The target is a NusB/RsmB/TIM44 domain-containing protein from Ureaplasma diversum.

Target sequence: MRTQWQKRVKLFQFSYAFLQNKNDPLKMVENALLHFDFSDEWLKAAEFVIAECDQIINLIKPFLNTNWSWERLSLVDRSLLIAAYAESIIIKTPKDVLIDQTIITAKNFGDAISFQYINAILDRLIK

Starting nanobody binder, numbered sequentially along the chain: QVQLQESGGGLVQPGGSLRLSCAASGTPFSGNFAGWYRQAPGKERELVASIYSTGSTIYAESVEGRFTISRDNVKNTLYLQMNSLKPEDTAMYYCRDALTNSWGQGTQVTVSS

Structure prediction before any mutation:
Amino acid sequence: MRTQWQKRVKLFQFSYAFLQNKNDPLKMVENALLHFDFSDEWLKAAEFVIAECDQIINLIKPFLNTNWSWERLSLVDRSLLIAAYAESIIIKTPKDVLIDQTIITAKNFGDAISFQYINAILDRLIK
Amino acid sequence: QVQLQESGGGLVQPGGSLRLSCAASGTPFSGNFAGWYRQAPGKERELVASIYSTGSTIYAESVEGRFTISRDNVKNTLYLQMNSLKPEDTAMYYCRDALTNSWGQGTQVTVSS
Repeated sequence: MRTQWQKRVKLFQFSYAFLQNKNDPLKMVENALLHFDFSDEWLKAAEFVIAECDQIINLIKPFLNTNWSWERLSLVDRSLLIAAYAESIIIKTPKDVLIDQTIITAKNFGDAISFQYINAILDRLIK
Repeated sequence: QVQLQESGGGLVQPGGSLRLSCAASGTPFSGNFAGWYRQAPGKERELVASIYSTGSTIYAESVEGRFTISRDNVKNTLYLQMNSLKPEDTAMYYCRDALTNSWGQGTQVTVSS
């Protein structure tokens, strides 16, 4: 039995892998099914990332301040934002829980941008 | 590569129904990651409904329960059944194939008394 936290981390890791392989979306569907072992609504969230990644990026960009561009964000930071948005739409995790849990994931995966900045972006991006 | 053509739009009264169709020409329409989007005047384009490779469907909250996305793999055609239409549904509706990031030219839906 997997916890919601484990499923959330897996969606983040999938989003990271997807951003490295954007030119082969069919391979990433196969990875979601066979290697990441998503099921139920979390598989749907992974498919949402594949299908809507560019649209999600365009929703995030207006909330970046003048010192940051999408291209300056690390792959970790990009993946955290994309996965959080997909979870908010598909899994419908409440906003406050989603933001808090995304910060926890960020702390576990190294040098993200300021946690305060991630919080600010997600607060504007999510409902 | 794939060329998408929407049809089935028009003028309808509130509470009415329309069925949109999206057919491919050129290369085959995959249909595996396809969706309907809409854009009202002065607003940004928004996702209305999507259907994914596993058959999973996603609907915008504003249309859930009223709209149904489906596909016909034999005819390579994507459909959007729109019931209980409201003035807020007035928009240009676009079909998209997410695998090729291909868009149709759109079909206008106008809901007005």

All structures here are computer-generated, and all effects on binding are predicted from them, not measured.

## Round 1: position 57

Binder Thr57, in CDR2, hydrogen-bonds through its backbone to target Lys44. Would changing threonine 57 to valine strengthen binding?

Result: No, predicted binding weakens sharply, with no reliable pose. Valine keeps the same backbone, so that contact does not explain the loss. The starting design remains the reference, the best design so far.

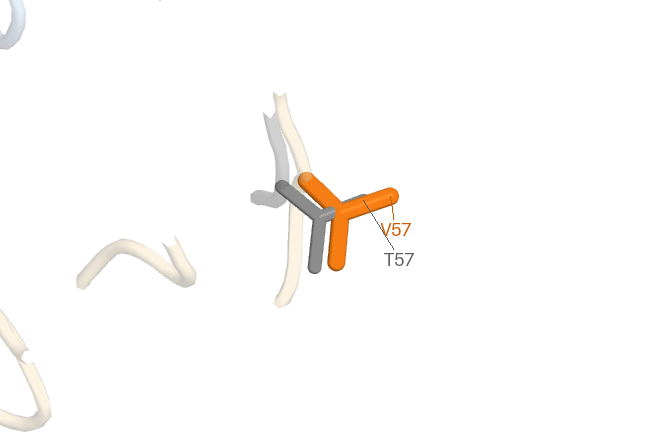
Threonine 57 to valine, old side chain gray and new orange; target residues, blue elsewhere, are too distant to draw. The close-ups each come from a single predicted structure, whose polar contacts are dashed; the description keeps to bonds found in a majority of the models.

## Round 2: positions 33 and 96

Binder Phe33, in CDR1, rests on target Val29, Glu47, Ile50 and Ala51. Binder Arg96, in CDR3, forms a salt bridge with target Glu52 and hydrogen-bonds to Ala51's backbone. Is there a penalty for changing phenylalanine 33 to tyrosine and arginine 96 to leucine?

Result: Yes, a large predicted one, and the pose becomes uncertain. Leucine cannot make arginine's polar contacts, though either change could be responsible.

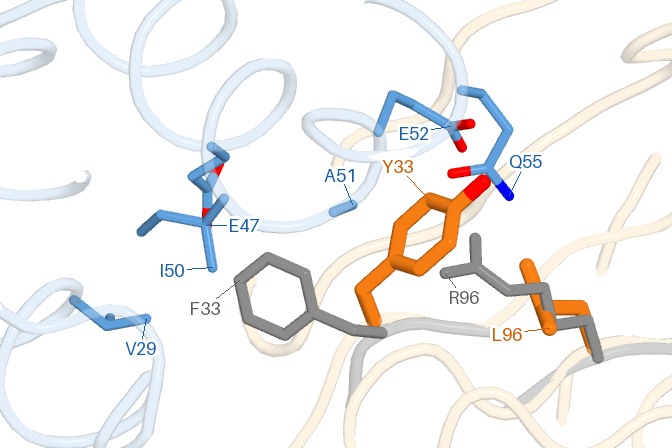
Tyr33 and Leu96 overlaid on the earlier pose, near target Val29, Glu47 and Glu52.

## Round 3: positions 31 and 58

Binder Gly31 has no steady contact, while Ile58 lies against target Lys44 and Ile90. Do glycine 31 to tyrosine and isoleucine 58 to tyrosine improve the binder?

Result: It appears so in the model, and both enter the reference. Tyr58 covers target Ile89 and Ile90, while Tyr31 finds no lasting partner. Binder Leu47 gains target Glu52, and binder Tyr52 replaces Ser56 against target Lys44. A broad ring plausibly suits the two isoleucines, but neither change is tested alone.

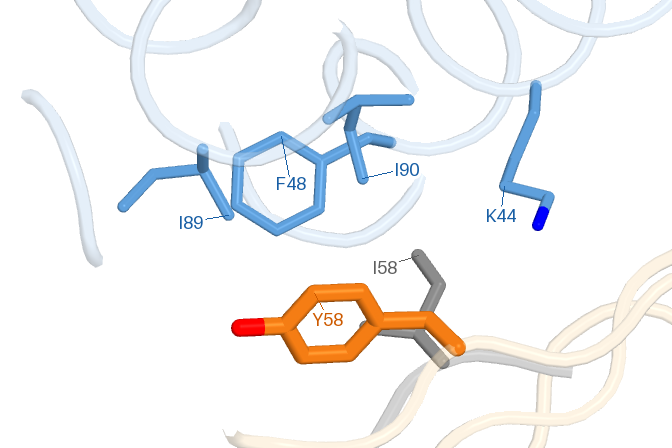
Isoleucine 58 to tyrosine, beside target Lys44, Phe48, Ile89 and Ile90.

## Round 4: position 53

Binder Ser53 hydrogen-bonds to target Glu47 through both side chain and backbone. What should serine 53 to alanine do to binding?

Result: Probably strengthen it, the prediction says, so Ala53 joins the reference. It only grazes target Val29 and Glu47. The hydroxyl seems dispensable, although the contacts do not explain the gain.

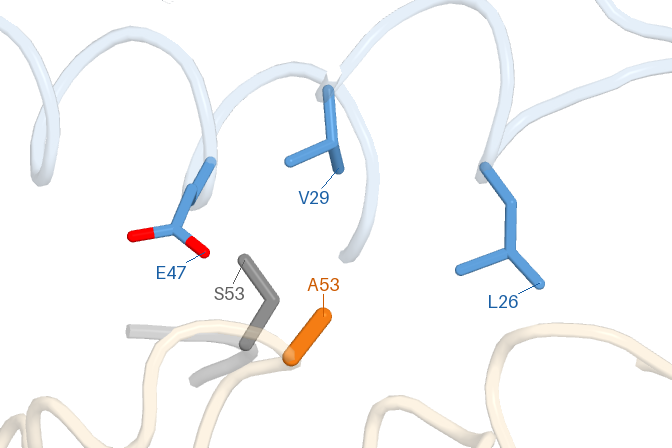
Serine 53 to alanine, near target Leu26, Val29 and Glu47.

## Round 5: position 98

Binder Ala98 sits against target Ala51. Would alanine 98 to tryptophan tighten binding?

Result: No, binding is predicted to weaken greatly, and the model cannot place the binder with confidence. A spot that fits a methyl group probably lacks room for two fused rings.

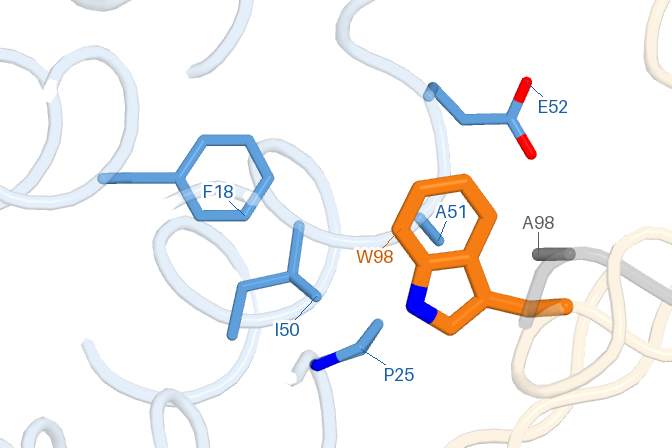
Alanine 98 to tryptophan, near target Pro25, Ile50 and Ala51.

## Round 6: positions 99 and 101

In CDR3, binder Leu99 leans on target Pro25 and Leu26, and Asn101 brushes target Asp54. Any penalty from leucine 99 to phenylalanine with asparagine 101 to valine?

Result: Yes, a heavy computed penalty, with no dependable pose. Losing a polar group near Asp54 may matter, but the two effects cannot be separated here.

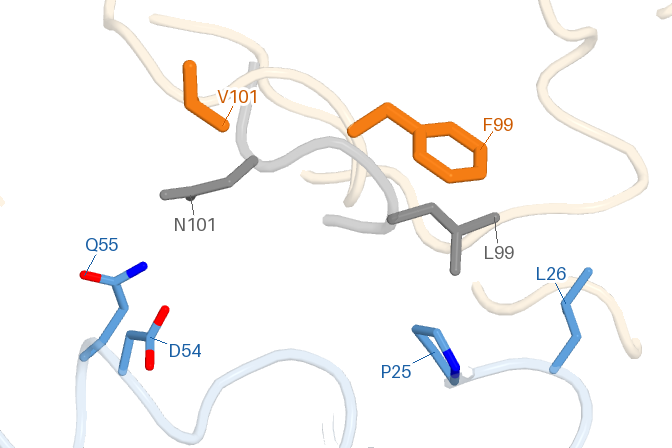
Phe99 and Val101 overlaid on the earlier pose, near target Pro25, Leu26 and Asp54.

## Round 7: positions 50 and 52

Binder Ser50 skims target Glu52, while binder Tyr52 lies across target Lys44, Glu47, Phe48 and Ala51. Do serine 50 to alanine and tyrosine 52 to tryptophan help?

Result: It appears not; predicted binding is much worse and the pose is unresolved. Tryptophan may fit poorly where tyrosine nestles against the helix, though Ala50 could contribute.

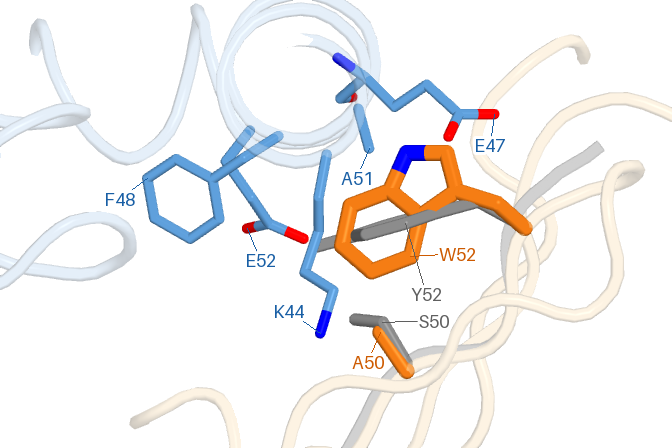
Ala50 and Trp52 overlaid on the earlier pose, near target Glu47, Phe48 and Glu52.

## Round 8: positions 52 and 58

Binder Tyr52 covers the target helix from Lys44 to Ala51, and Tyr58 covers target Ile89 and Ile90. What would tyrosine 52 to arginine plus tyrosine 58 to arginine do?

Result: Probably weaken binding severely, as no convincing complex is predicted. Despite nearby glutamates, flexible charged chains seem poor substitutes for rings on these partly hydrophobic surfaces.

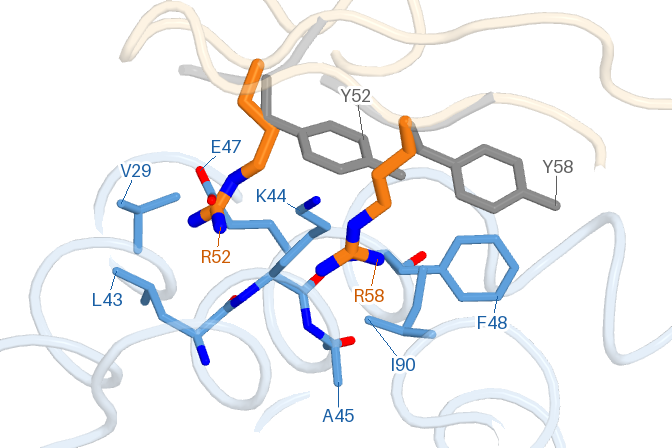
Arg52 and Arg58 overlaid on the earlier pose, near target Lys44, Phe48 and Ile90.

## Round 9: position 33

Binder Phe33 touches target Val29, Glu47, Ile50 and Ala51. Would phenylalanine 33 to lysine strengthen binding?

Result: No, predicted binding falls steeply, without a trustworthy pose. Burying a charge in this mostly nonpolar patch likely costs more than pairing with Glu47 could repay.

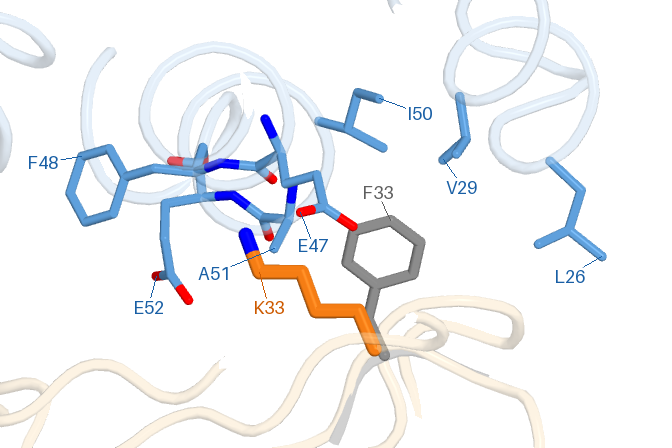
Lys33 overlaid on the earlier pose, near target Val29, Glu47, Ile50 and Ala51.

## Round 10: position 99

Binder Leu99 contacts target Pro25 and Leu26. Is there a cost to changing leucine 99 to tyrosine?

Result: None is predicted, and no bonus either, so leucine stays. Tyr99 trades target Leu26 for packing and a hydrogen bond with Asp24, and binder Phe33 now also reaches target Pro25. The gains and losses may cancel.

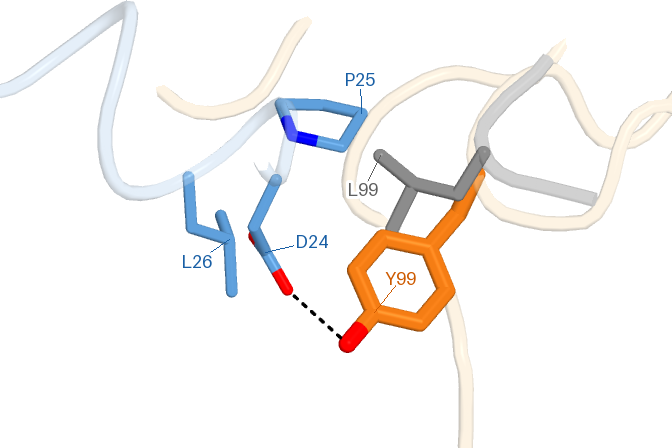
Leucine 99 to tyrosine, beside target Asp24, Pro25 and Leu26.

## Round 11: positions 33 and 52

Binder Phe33 and Tyr52 both rest on target Glu47 and Ala51, among other residues. Is the binder improved by phenylalanine 33 to tyrosine with tyrosine 52 to leucine?

Result: It appears not; modelled binding worsens markedly and no pose is secure. A hydroxyl in the nonpolar patch, the lost ring at 52, or both could be responsible.

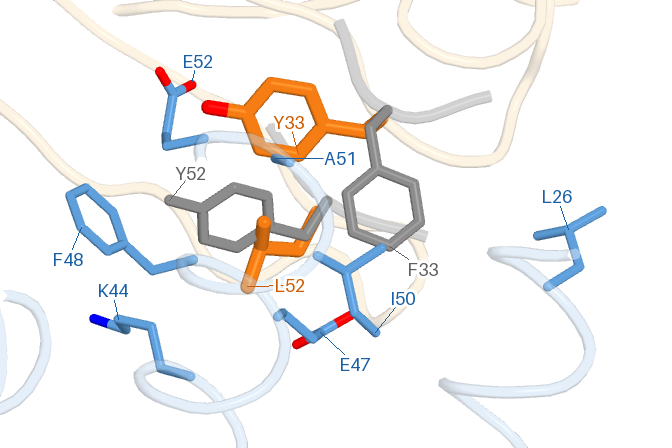
Tyr33 and Leu52 overlaid on the earlier pose, near target Glu47, Phe48 and Ala51.

## Round 12: position 54

Binder Thr54 touches target Leu43 and Glu47, hydrogen-bonding to Glu47 through backbone and side chain. What is expected of threonine 54 to asparagine?

Result: Probably far weaker binding, with the computed pose in doubt. Asparagine may be unable to reproduce either threonine's bonding geometry or its nonpolar contact with Leu43.

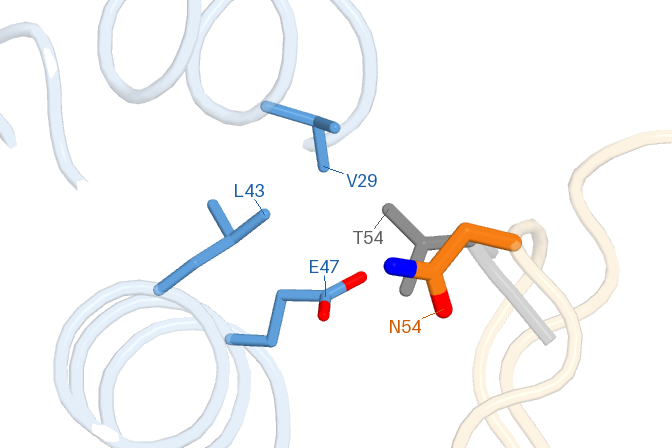
Asn54 overlaid on the earlier pose, near target Val29, Leu43 and Glu47.

## Round 13: positions 33 and 54

Binder Phe33 occupies the target's Val29 and Ile50 patch, and Thr54 bonds to target Glu47. Would phenylalanine 33 to tyrosine and threonine 54 to lysine strengthen binding?

Result: No, a large drop is predicted, with no settled pose. Tyr33 has now appeared in three such variants, making it a suspect, though never in isolation.

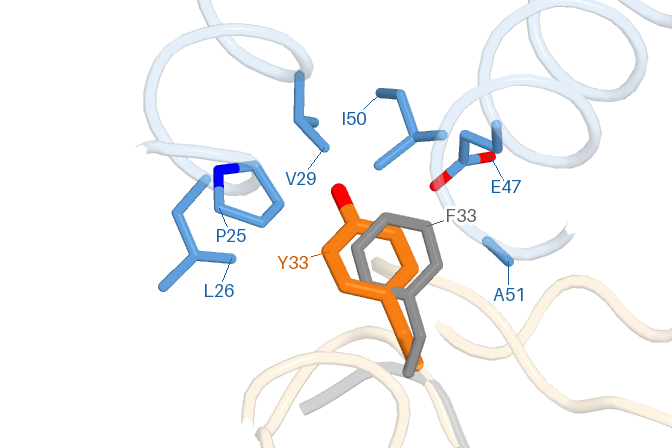
Tyr33 overlaid on the earlier pose, near target Val29, Ile50 and Ala51.

## Round 14: positions 33 and 99

Binder Phe33 meets target Val29, Glu47, Ile50 and Ala51, and Leu99 meets target Pro25 and Leu26. Any penalty from phenylalanine 33 to histidine with leucine 99 to phenylalanine?

Result: None in the prediction, but no bonus, so the reference stands. His33 loses only Val29, and Phe99 keeps both partners. Its tolerance here points toward Val101 as the trouble in round 6.

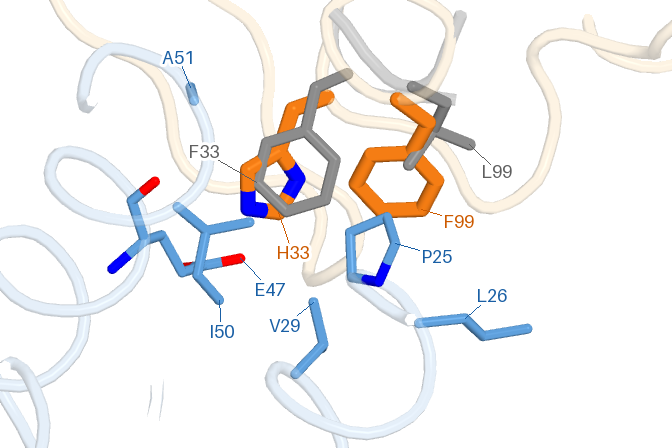
Changes to His33 and Phe99, near target Pro25, Leu26, Ile50 and Ala51.

## Round 15: positions 31 and 33

Binder Tyr31 has no steady partner, while Phe33 sits on target Val29, Glu47, Ile50 and Ala51. Do tyrosine 31 to leucine and phenylalanine 33 to methionine improve the binder?

Result: It appears so; predicted binding strengthens, and the reference takes both. Leu31 makes no stable contact, and Met33 keeps all but Ala51. Flexible, nonpolar methionine may fit the patch more easily than a ring.

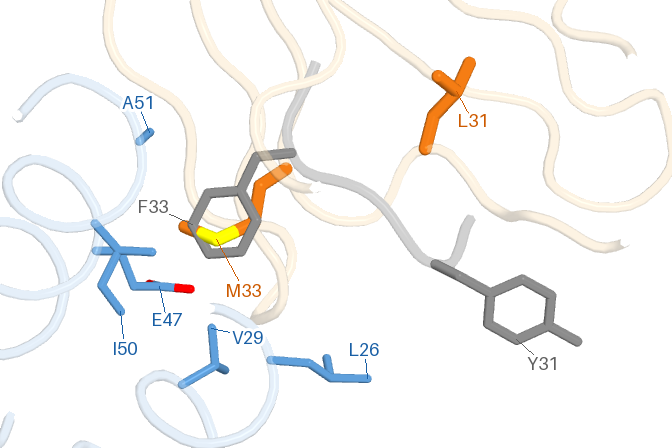
Changes to Leu31 and Met33, near target Leu26, Val29, Glu47 and Ile50.

## Round 16: position 31

Binder Leu31 holds no steady contact with the target. What should leucine 31 to tyrosine do?

Result: Probably nothing, by the prediction, so Leu31 stays. Tyr31 makes no lasting contact either. This reversal suggests that Met33 supplied the previous gain.

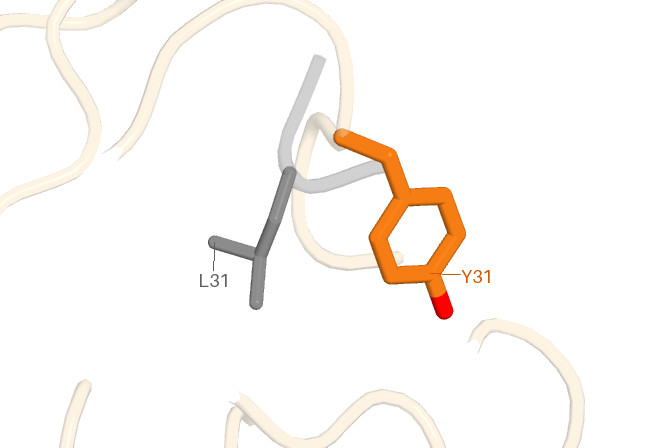
Leucine 31 to tyrosine, with no target residue near enough to draw.

## Round 17: positions 32 and 54

Binder Asn32 grazes target Leu26, and Thr54 touches target Leu43 and bonds to Glu47. Would asparagine 32 to aspartate with threonine 54 to valine strengthen binding?

Result: No, it is predicted to weaken considerably. Asp32 loses its contact, Val54 keeps only Leu43, and binder Ser56 also loses a hydrogen bond to target Glu47. Giving up these bonds without new packing may be costly, as may adding negative charge near an acidic surface.

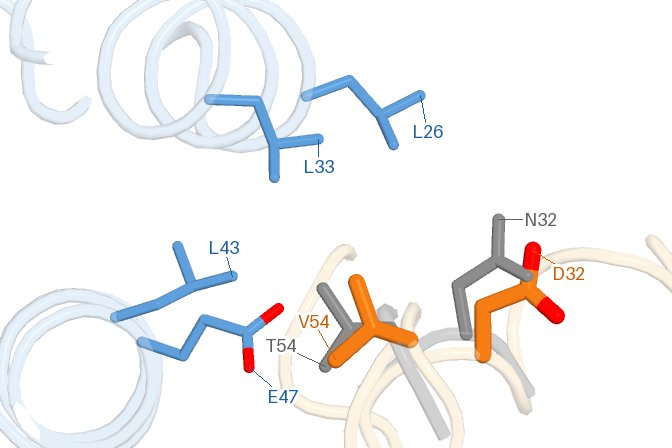
Changes to Asp32 and Val54, near target Leu26, Leu43 and Glu47.

## Round 18: positions 50 and 53

Binder Ser50 lightly touches target Glu52, and Ala53's backbone hydrogen-bonds to target Glu47 in the current reference. Any penalty from serine 50 to histidine with alanine 53 to asparagine?

Result: Yes, a large predicted one. His50 skims target Ala51 and Glu52, while Asn53 keeps the backbone bond and presses on target Val29. Binder Ser56 loses its bond to Glu47, so the extra bulk may displace CDR2.

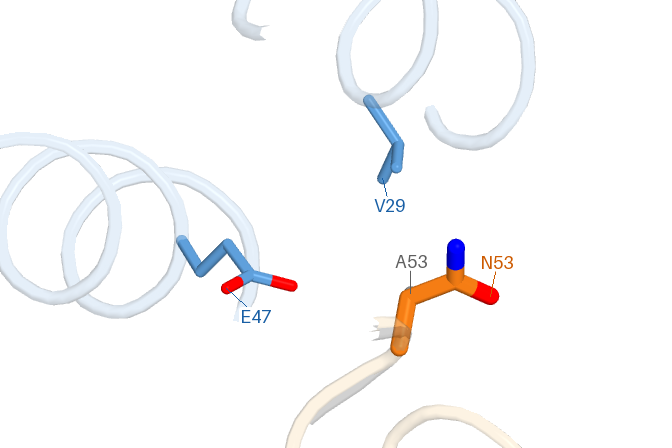
Alanine 53 to asparagine, beside target Val29 and Glu47.

## Round 19: positions 31, 34 and 54

Binder Leu31 and Ala34 lack steady contacts, while Thr54 touches target Leu43 and bonds to Glu47. Is the binder improved by leucine 31 to tyrosine, alanine 34 to threonine and threonine 54 to lysine?

Result: It appears so in the model, and all three are kept. Tyr31 now lies on target Leu26, Val29, Glu30 and Leu33, and Lys54 on Leu33 and Leu43; Thr34 has no steady partner. Binder Ala53 gains target Leu33, while binder Tyr52 loses target Phe48 and positions 54 and 56 lose their Glu47 bonds. Wider packing probably outweighs those losses. Tyr31 alone was neutral, so its new role seems to depend on the accompanying changes.

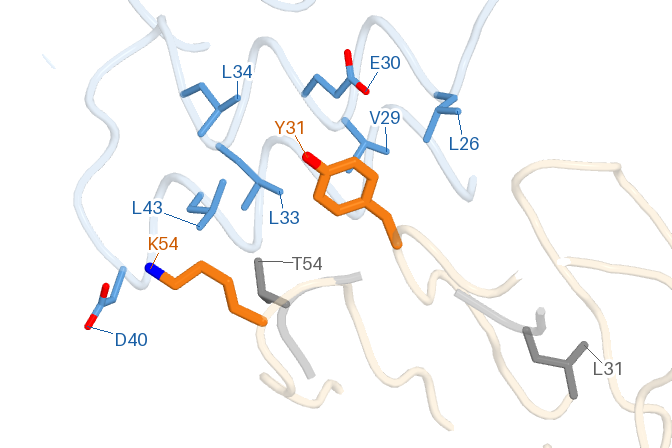
Changes to Tyr31 and Lys54, near target Leu26, Val29, Glu30, Leu33 and Leu43.

## What the target favors

The round 19 design is the best overall, with a confidently modelled interface and far stronger predicted binding than the start.

Final sequence: QVQLQESGGGLVQPGGSLRLSCAASGTPFSYNMTGWYRQAPGKERELVASIYAKGSTYYAESVEGRFTISRDNVKNTLYLQMNSLKPEDTAMYYCRDALTNSWGQGTQVTVSS

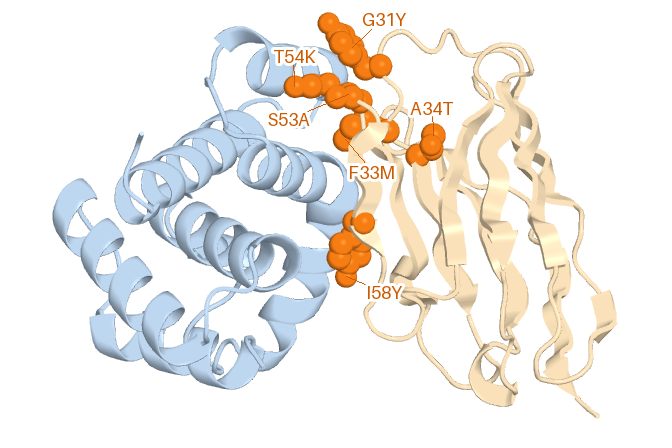
The final complex, target pale blue and binder pale orange, with changed side chains as orange spheres.

The predictions favor broad packing over the target's helices. Binder Met33 suits the Val29 and Ile50 patch, Tyr58 covers Ile89 and Ile90, and Tyr52 lies along Lys44 and Glu47. Tyr31 and Lys54, introduced together with Thr34, extend coverage to target Leu33.

The favored designs keep binder Arg96 and Tyr37 bonded to target Glu52, and Thr57's backbone bonded to target Lys44. Binder positions 53 and 98 appear best kept small, while 99 accepts leucine or an aromatic ring against target Pro25.

The predictions argue against lysine at binder position 33, asparagine at 54, valine at 57 and tryptophan at 98. Tyrosine at 33 and replacements for Tyr52 also look risky, although they appear only in combination with other changes.